Shaping a minibinder against a bacterial tetratricopeptide repeat protein

The target is a bacterial protein with a tetratricopeptide repeat group 5 domain, and the sequence used here may cover only one domain. Its binding site is mostly helical, with leucines lying among charged arginines and glutamates.

Target sequence: MNNIVEQAITLYRDGQSNEAVGLLSGYLTDPEWGSLAHFHTAFAYDRQGDEKKAIPHYRQALLGSLNRKDRFDALLGLGSSLRCLGEYVAATETFELLLSEYPDSQSAQPFYAMCLYNTGRGKEACQLLMKLLLATTDNQEIKAYQAALALYAEDLDQTWID

Starting minibinder, 71 residues: SNTKTLLIEAEGLEVYEVTNADGNTFYAVVIEEDDLKLAYLATKKDDGTFTFYDADKKYVVDKDGKLTEVN

All structures and effects on binding are computed, not measured, and each verdict reflects how a prediction rates the interface.

The starting binder meets the site mainly with its strands. Its Phe26 rests on target Leu63 and Arg71, its Leu41 on target Leu62 and Leu63, and its Tyr53 on target Arg59 and Ala90. Binder Asp22 and Lys45 form salt bridges with target Arg68 and Glu93, respectively. Every mutation is in the binder, and each mutant is made from the current lead, the best design so far.

Q: What happens with p.Asn2Phe, p.Ala39Val and p.Asp56His together?

A: Predicted affinity decreases sharply, and the starting design stays. In that design, binder Asn2 hydrogen-bonds to the backbone of target Gly64, the backbone of binder Ala39 bonds to target Gln60, and binder Asp56 grazes target Lys52. Phenylalanine cannot replace asparagine's side-chain hydrogen bond, but the mutant cannot be placed reliably, so the cause is uncertain.

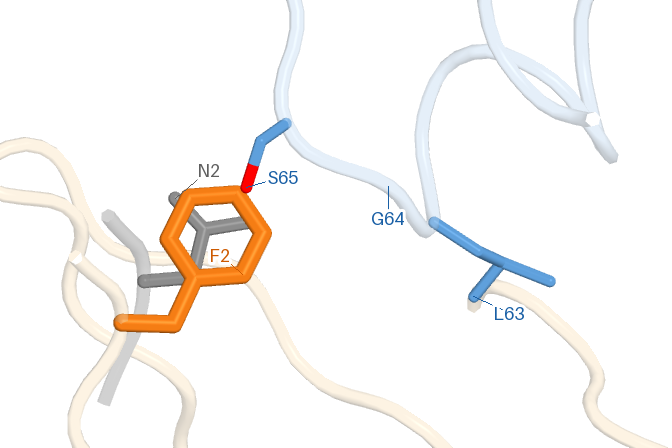
Mutation p.Asn2Phe overlaid on the earlier pose, with the old side chain gray, the new one orange, and target Leu63, Gly64 and Ser65 blue. These views use one predicted model apiece and draw its polar contacts as dashes; the discussion ignores those that don't recur across predictions.

Q: How do p.Ser1Met and p.Ala39His fare?

A: The pair is far inferior by the score and is dropped. Binder Ser1 only brushes target Ser65 beforehand, and no dependable binding arrangement emerges afterward. Both mutants so far enlarge Ala39 on binder strand 4, which may need to stay small to approach target Gln60, though neither isolates it.

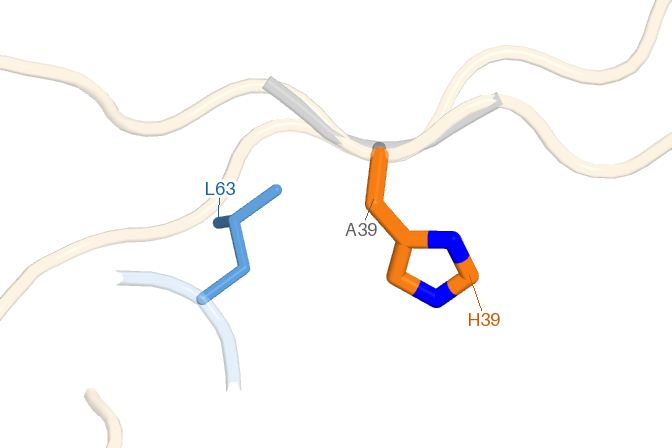
Mutation p.Ala39His overlaid on the earlier pose, near target Leu63.

Q: What does p.Lys4Tyr do on strand 1?

A: It comes out ahead in the prediction and becomes the current lead. Lysine has no lasting target contact, whereas tyrosine lightly touches target Leu63. An aromatic ring may suit this leucine better than a charge does, although so faint a contact explains little.

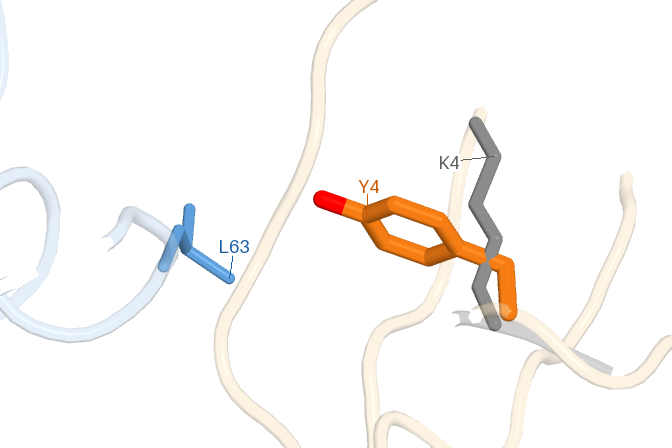
Mutation p.Lys4Tyr beside target Leu63.

Q: And p.Ala28Val, on strand 3?

A: Predicted affinity decreases, so alanine stays. Valine presses on target Leu63, which alanine only skims, and binder Asn24 gains a hydrogen bond to the backbone of target Glu101. However, binder Leu41 loses its hold on target Leu63, suggesting that the added bulk displaces a neighbor.

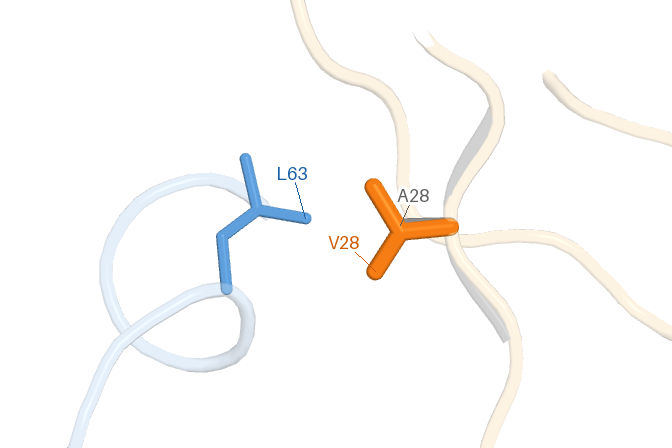
Mutation p.Ala28Val beside target Leu63.

Q: What follows from p.Asn20Asp with p.Tyr53Phe?

A: The mutant falls far behind in the prediction and is discarded. In the current lead, binder Asn20 grazes target Arg71 and Glu101, while binder Tyr53 lies against target Arg59 and Ala90. The mutant's placement is unreliable. Either a new negative charge near the glutamate or the loss of tyrosine's hydroxyl could be responsible.

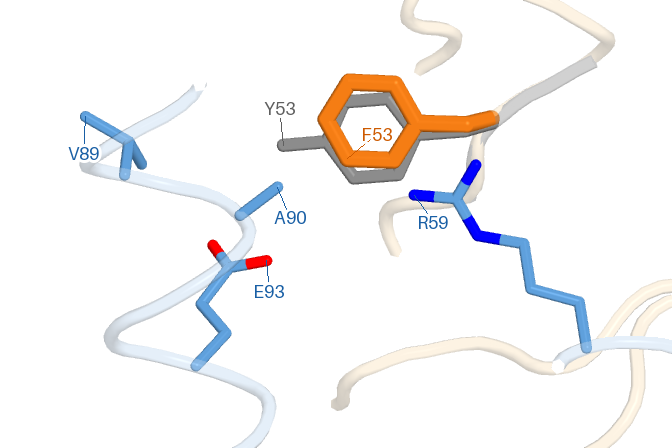
Mutation p.Tyr53Phe overlaid on the earlier pose, with target Arg59, Val89, Ala90 and Glu93.

Q: How does p.Thr43Phe fare on strand 5?

A: It is superior by the score and is carried forward. Threonine rests on target Glu93, and phenylalanine extends that packing to target Leu97, plausibly burying more nonpolar surface. Binder Tyr53 also gains a hydrogen bond to target Glu93.

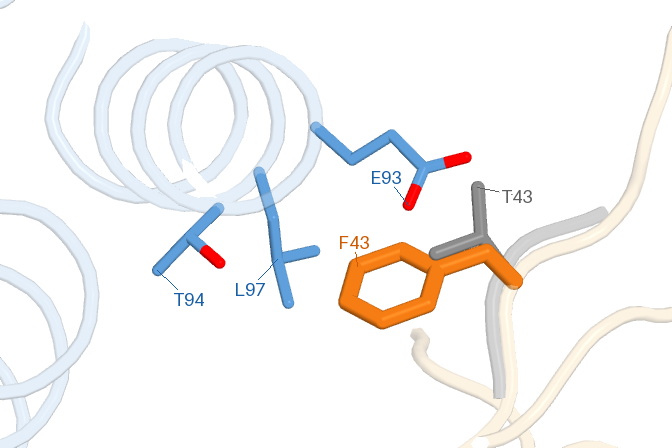
Mutation p.Thr43Phe with target Glu93, Thr94 and Leu97.

Q: What is the effect of p.Phe26Glu on strand 3?

A: Predicted affinity decreases greatly, and phenylalanine is retained. Its ring lies against target Arg71, so glutamate might seem a natural partner, yet no trustworthy complex results. The position probably needs a broad nonpolar face, and a charge may be costly among the nearby target leucines.

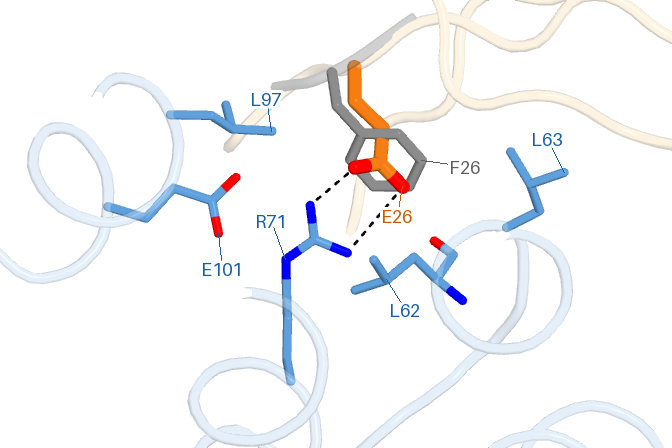
Mutation p.Phe26Glu with target Leu62, Leu63, Arg71, Leu97 and Glu101.

Q: What about p.Leu41Ile on strand 4?

A: This mutant is inferior by the score, so leucine stays. Isoleucine keeps the contact with target Leu62 and adds target Arg59, so the contacts alone do not explain the decline. Branching closer to the backbone may fit less comfortably here.

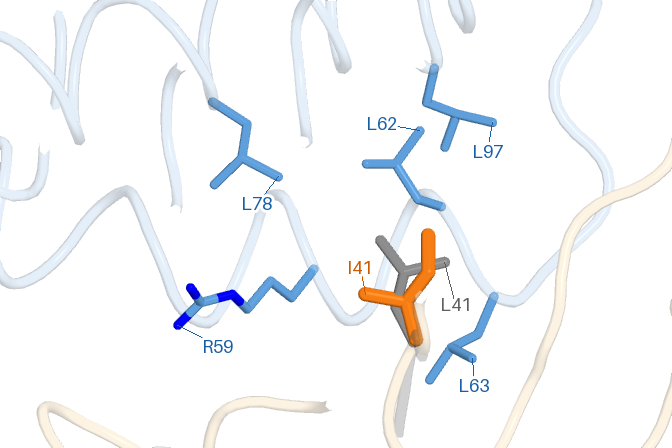
Mutation p.Leu41Ile among target Arg59, Leu62, Leu63, Leu78 and Leu97.

Q: What do p.Thr25Ile and p.Lys58Arg do together?

A: Predicted affinity increases, and both enter the current lead. Binder residue 25 skims target Leu97 and Glu101 before and after. On binder strand 7, Arg58 forms a salt bridge with target Glu93, where lysine has no steady partner. That bridge is the likelier explanation, but neither mutation is tested alone.

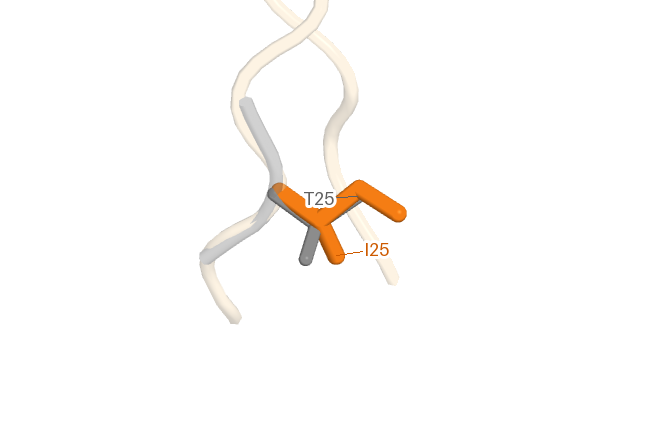
Mutation p.Thr25Ile, with no target residue near enough to draw.

Q: How does the combination of p.Lys45His, p.Thr51Asn and p.Asp56Phe fare?

A: It comes out ahead in the prediction, and all three are kept. Binder His45 gives up lysine's salt bridge to target Glu93, while binder Asn51 turns a faint contact with that glutamate into a hydrogen bond. In a binder loop, Asp56 merely brushes target Glu87, but Phe56 settles against target Lys52, Ile55, Leu85 and Glu87. Covering this partly nonpolar patch and removing a like charge may both help, though the credit cannot be divided.

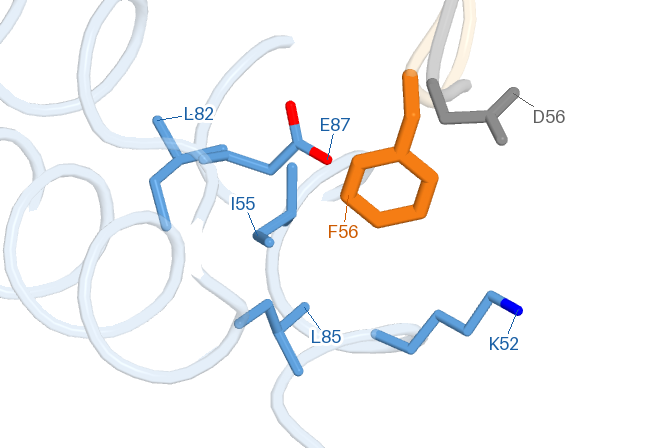
Mutation p.Asp56Phe with target Lys52, Ile55, Leu82, Leu85 and Glu87.

Q: What happens with p.Leu41Phe?

A: By the score it is far inferior, and it is set aside. The ring reaches beyond target Leu62 to Leu63 and Leu97, and binder Asn2 and Phe43 gain contacts with target Ser65 and Thr94, respectively. Meanwhile, binder Asp22, Asn24 and Phe26 lose their respective contacts with target Arg68, Glu101 and Arg71. A larger central residue may lever that edge away.

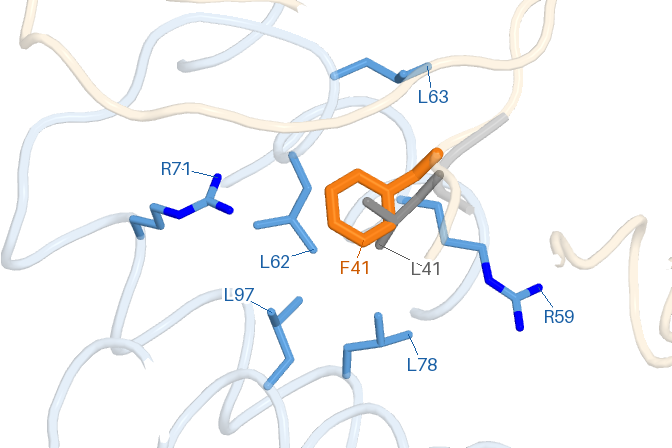
Mutation p.Leu41Phe with target Leu62, Leu63, Arg71 and Leu97.

Q: What comes of p.Asp22Glu, p.Asn24Tyr and p.Arg58His?

A: There is a large decrease in predicted affinity, so none is kept. Binder Glu22 preserves the salt bridge to target Arg68 and adds packing. Binder Tyr24 still rests on target Glu101 and adds hydrogen bonds to its backbone and to target Arg68. Binder His58, shorter than arginine and usually neutral, loses the bridge to target Glu93. That loss may outweigh the gains, or the larger residues may fit poorly.

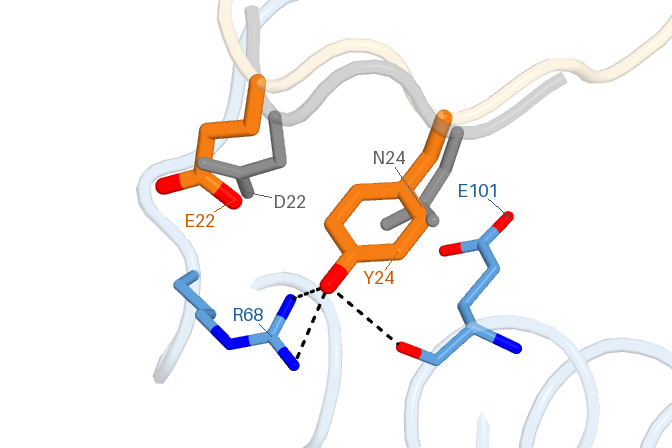
Mutations p.Asn24Tyr and p.Asp22Glu with target Arg68 and Glu101.

Q: And p.Asn24Arg, p.Leu41Gln and p.His45Ser?

A: They come out far behind in the prediction, leaving the current lead unchanged. Beforehand, binder Asn24 and Leu41 lean on target Glu101 and Leu62, respectively, and binder His45 grazes target Glu93. The mutant's contacts are too uncertain to read. A polar glutamine among target leucines is one plausible cause.

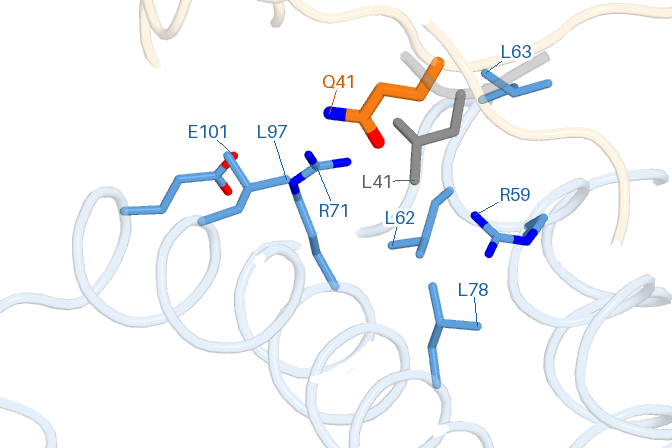
Mutation p.Leu41Gln among target Leu62, Leu63, Leu78 and Leu97.

Q: How do p.Tyr40Leu, p.Leu41Ile and p.Ala55Trp fare?

A: The trio is inferior by the score and is not adopted. Binder residue 40 still brushes target Leu63, and binder residue 41 still meets target Leu62. Binder Trp55 keeps alanine's backbone hydrogen bond to target Arg59 and adds packing on target Pro56. These contacts reveal no loss, but isoleucine alone already lowers predicted affinity and may do so here.

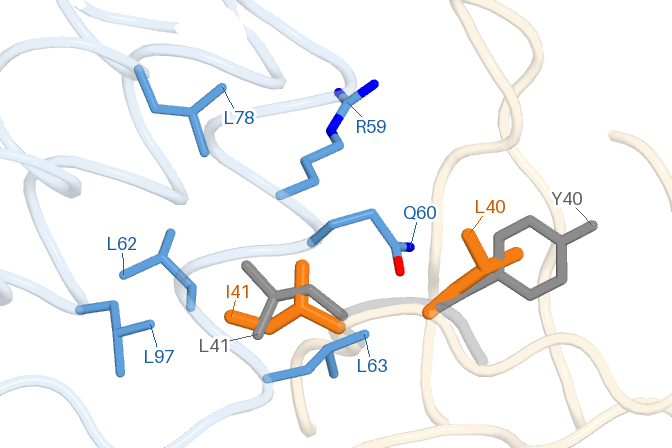
Mutations p.Leu41Ile and p.Tyr40Leu with target Arg59, Gln60, Leu62 and Leu63.

Q: What results from p.Tyr40Phe, p.Leu41Val and p.Tyr53Ile?

A: Predicted affinity decreases steeply, and the current lead stands. With no reliable placement, the reasons are conjecture. Binder Tyr40 has little contact to lose, but valine may reach target Leu62 less well than leucine. Isoleucine lacks both the ring that lies on target Arg59 and Ala90 and the hydroxyl that can bond to target Glu93.

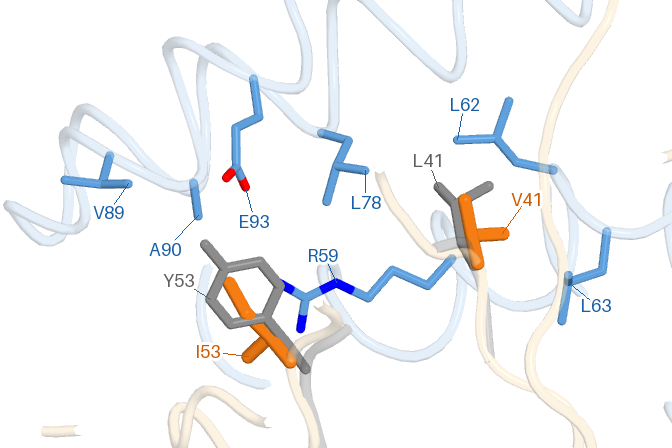
Mutations p.Tyr53Ile and p.Leu41Val overlaid on the earlier pose, with target Arg59, Leu62, Ala90 and Glu93.

Q: What does p.Phe43Thr do?

A: The reversion comes out behind in the prediction, so phenylalanine remains. Threonine loses target Leu97 and only skims target Glu93, supporting the idea that the ring's reach across this helix matters.

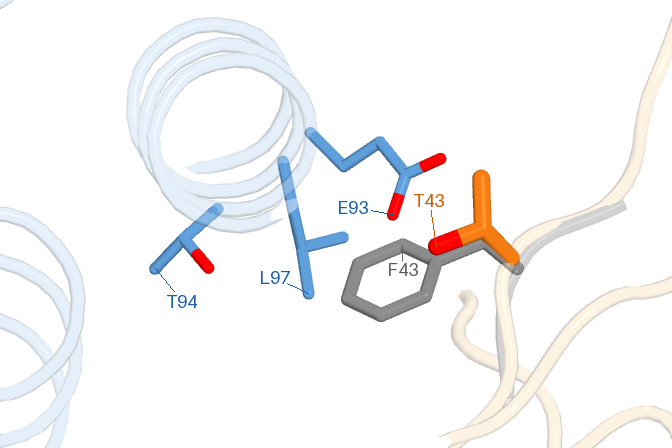
Mutation p.Phe43Thr with target Glu93, Thr94 and Leu97.

Q: What about p.Asn20Asp with p.Phe43Ala?

A: This pair is far inferior by the score and is dropped. No credible arrangement is predicted. Alanine is probably too short to cover target Glu93 and Leu97 as the ring does, and aspartate again brings a negative charge near target Glu101. Either could contribute.

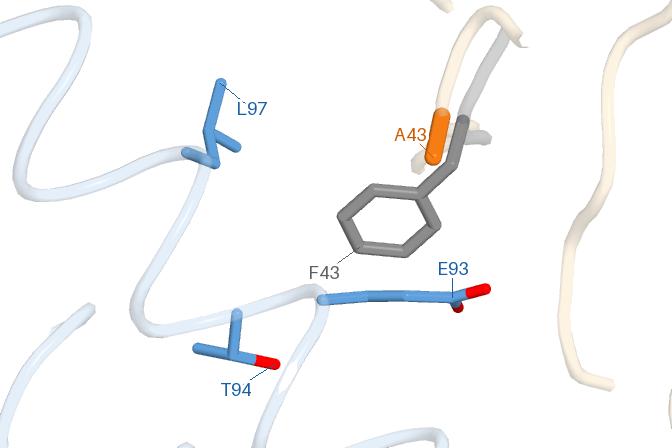
Mutation p.Phe43Ala with target Glu93, Thr94 and Leu97.

Q: What happens with p.Asn2Asp, p.Asn24Tyr and p.Phe43Gln?

A: Predicted affinity decreases by a wide margin, and none is carried forward. Binder residue 2 trades hydrogen bonds to the backbone of target Leu63 and Gly64 for a bond to target Ser65. Binder residue 24 shifts from target Glu101 to target Arg71 and the Leu66 backbone. Binder Gln43 still rests on target Glu93 and Leu97 and bonds to the former's backbone. However, binder Asp22 loses its bridge to target Arg68, and binder Ala39 its backbone bond to target Gln60, suggesting a wider shift in fit.

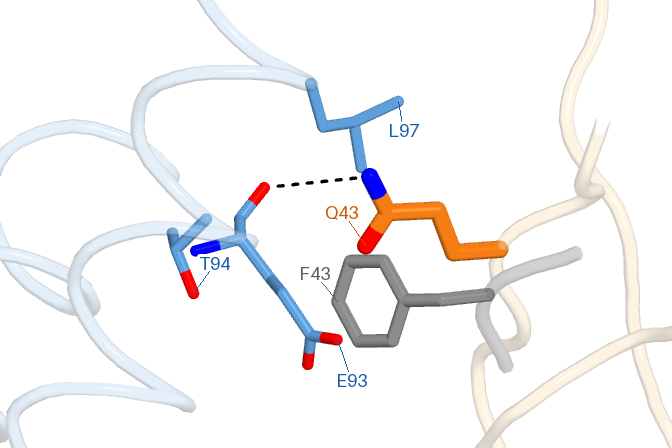
Mutation p.Phe43Gln with target Glu93, Thr94 and Leu97.

The best design overall carries p.Lys4Tyr, p.Thr25Ile, p.Thr43Phe, p.Lys45His, p.Thr51Asn, p.Asp56Phe and p.Lys58Arg. It is far superior to the start by the score, and its interface is predicted with confidence.

Final sequence: SNTYTLLIEAEGLEVYEVTNADGNIFYAVVIEEDDLKLAYLAFKHDDGTFNFYDAFKRYVVDKDGKLTEVN

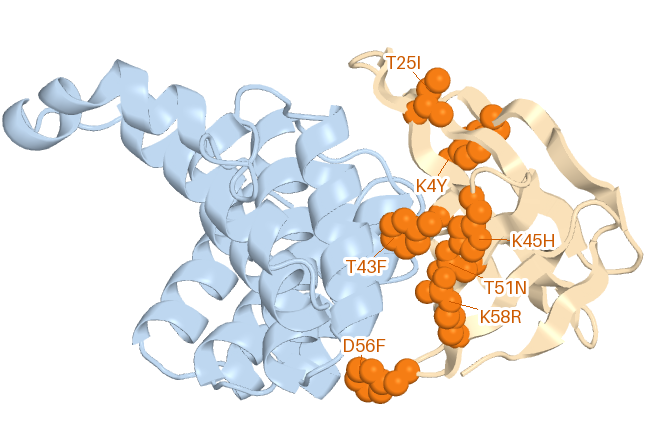
The whole final complex, with the target pale blue, the binder pale orange, and side chains that differ from the start as orange spheres.

The predictions favor a binder with a closely fitted nonpolar center: Leu41 against target Leu62, Phe26 against target Leu63 and Arg71, Phe43 across target Glu93 and Leu97, and Tyr53 over target Arg59 and Ala90. They also favor binder Phe56 near target Ile55 and Leu85, and binder Asn51 and Arg58 joining Tyr53 as polar partners for target Glu93, although those additions appear only in combinations. Around this center, binder Asp22 pairs with target Arg68, binder Asn2 bonds to the target backbone, and the backbones of binder Ala39 and Ala55 bond to target Gln60 and Arg59.

On the binder, the predictions disfavor a negative charge at 26, valine at 28, isoleucine or phenylalanine at 41, and loss of the ring at 43. Less certainly, they argue against aspartate at 20, bulk at 39 and replacement of Tyr53. Added contacts alone do not ensure higher predicted affinity, especially when established ones are lost elsewhere.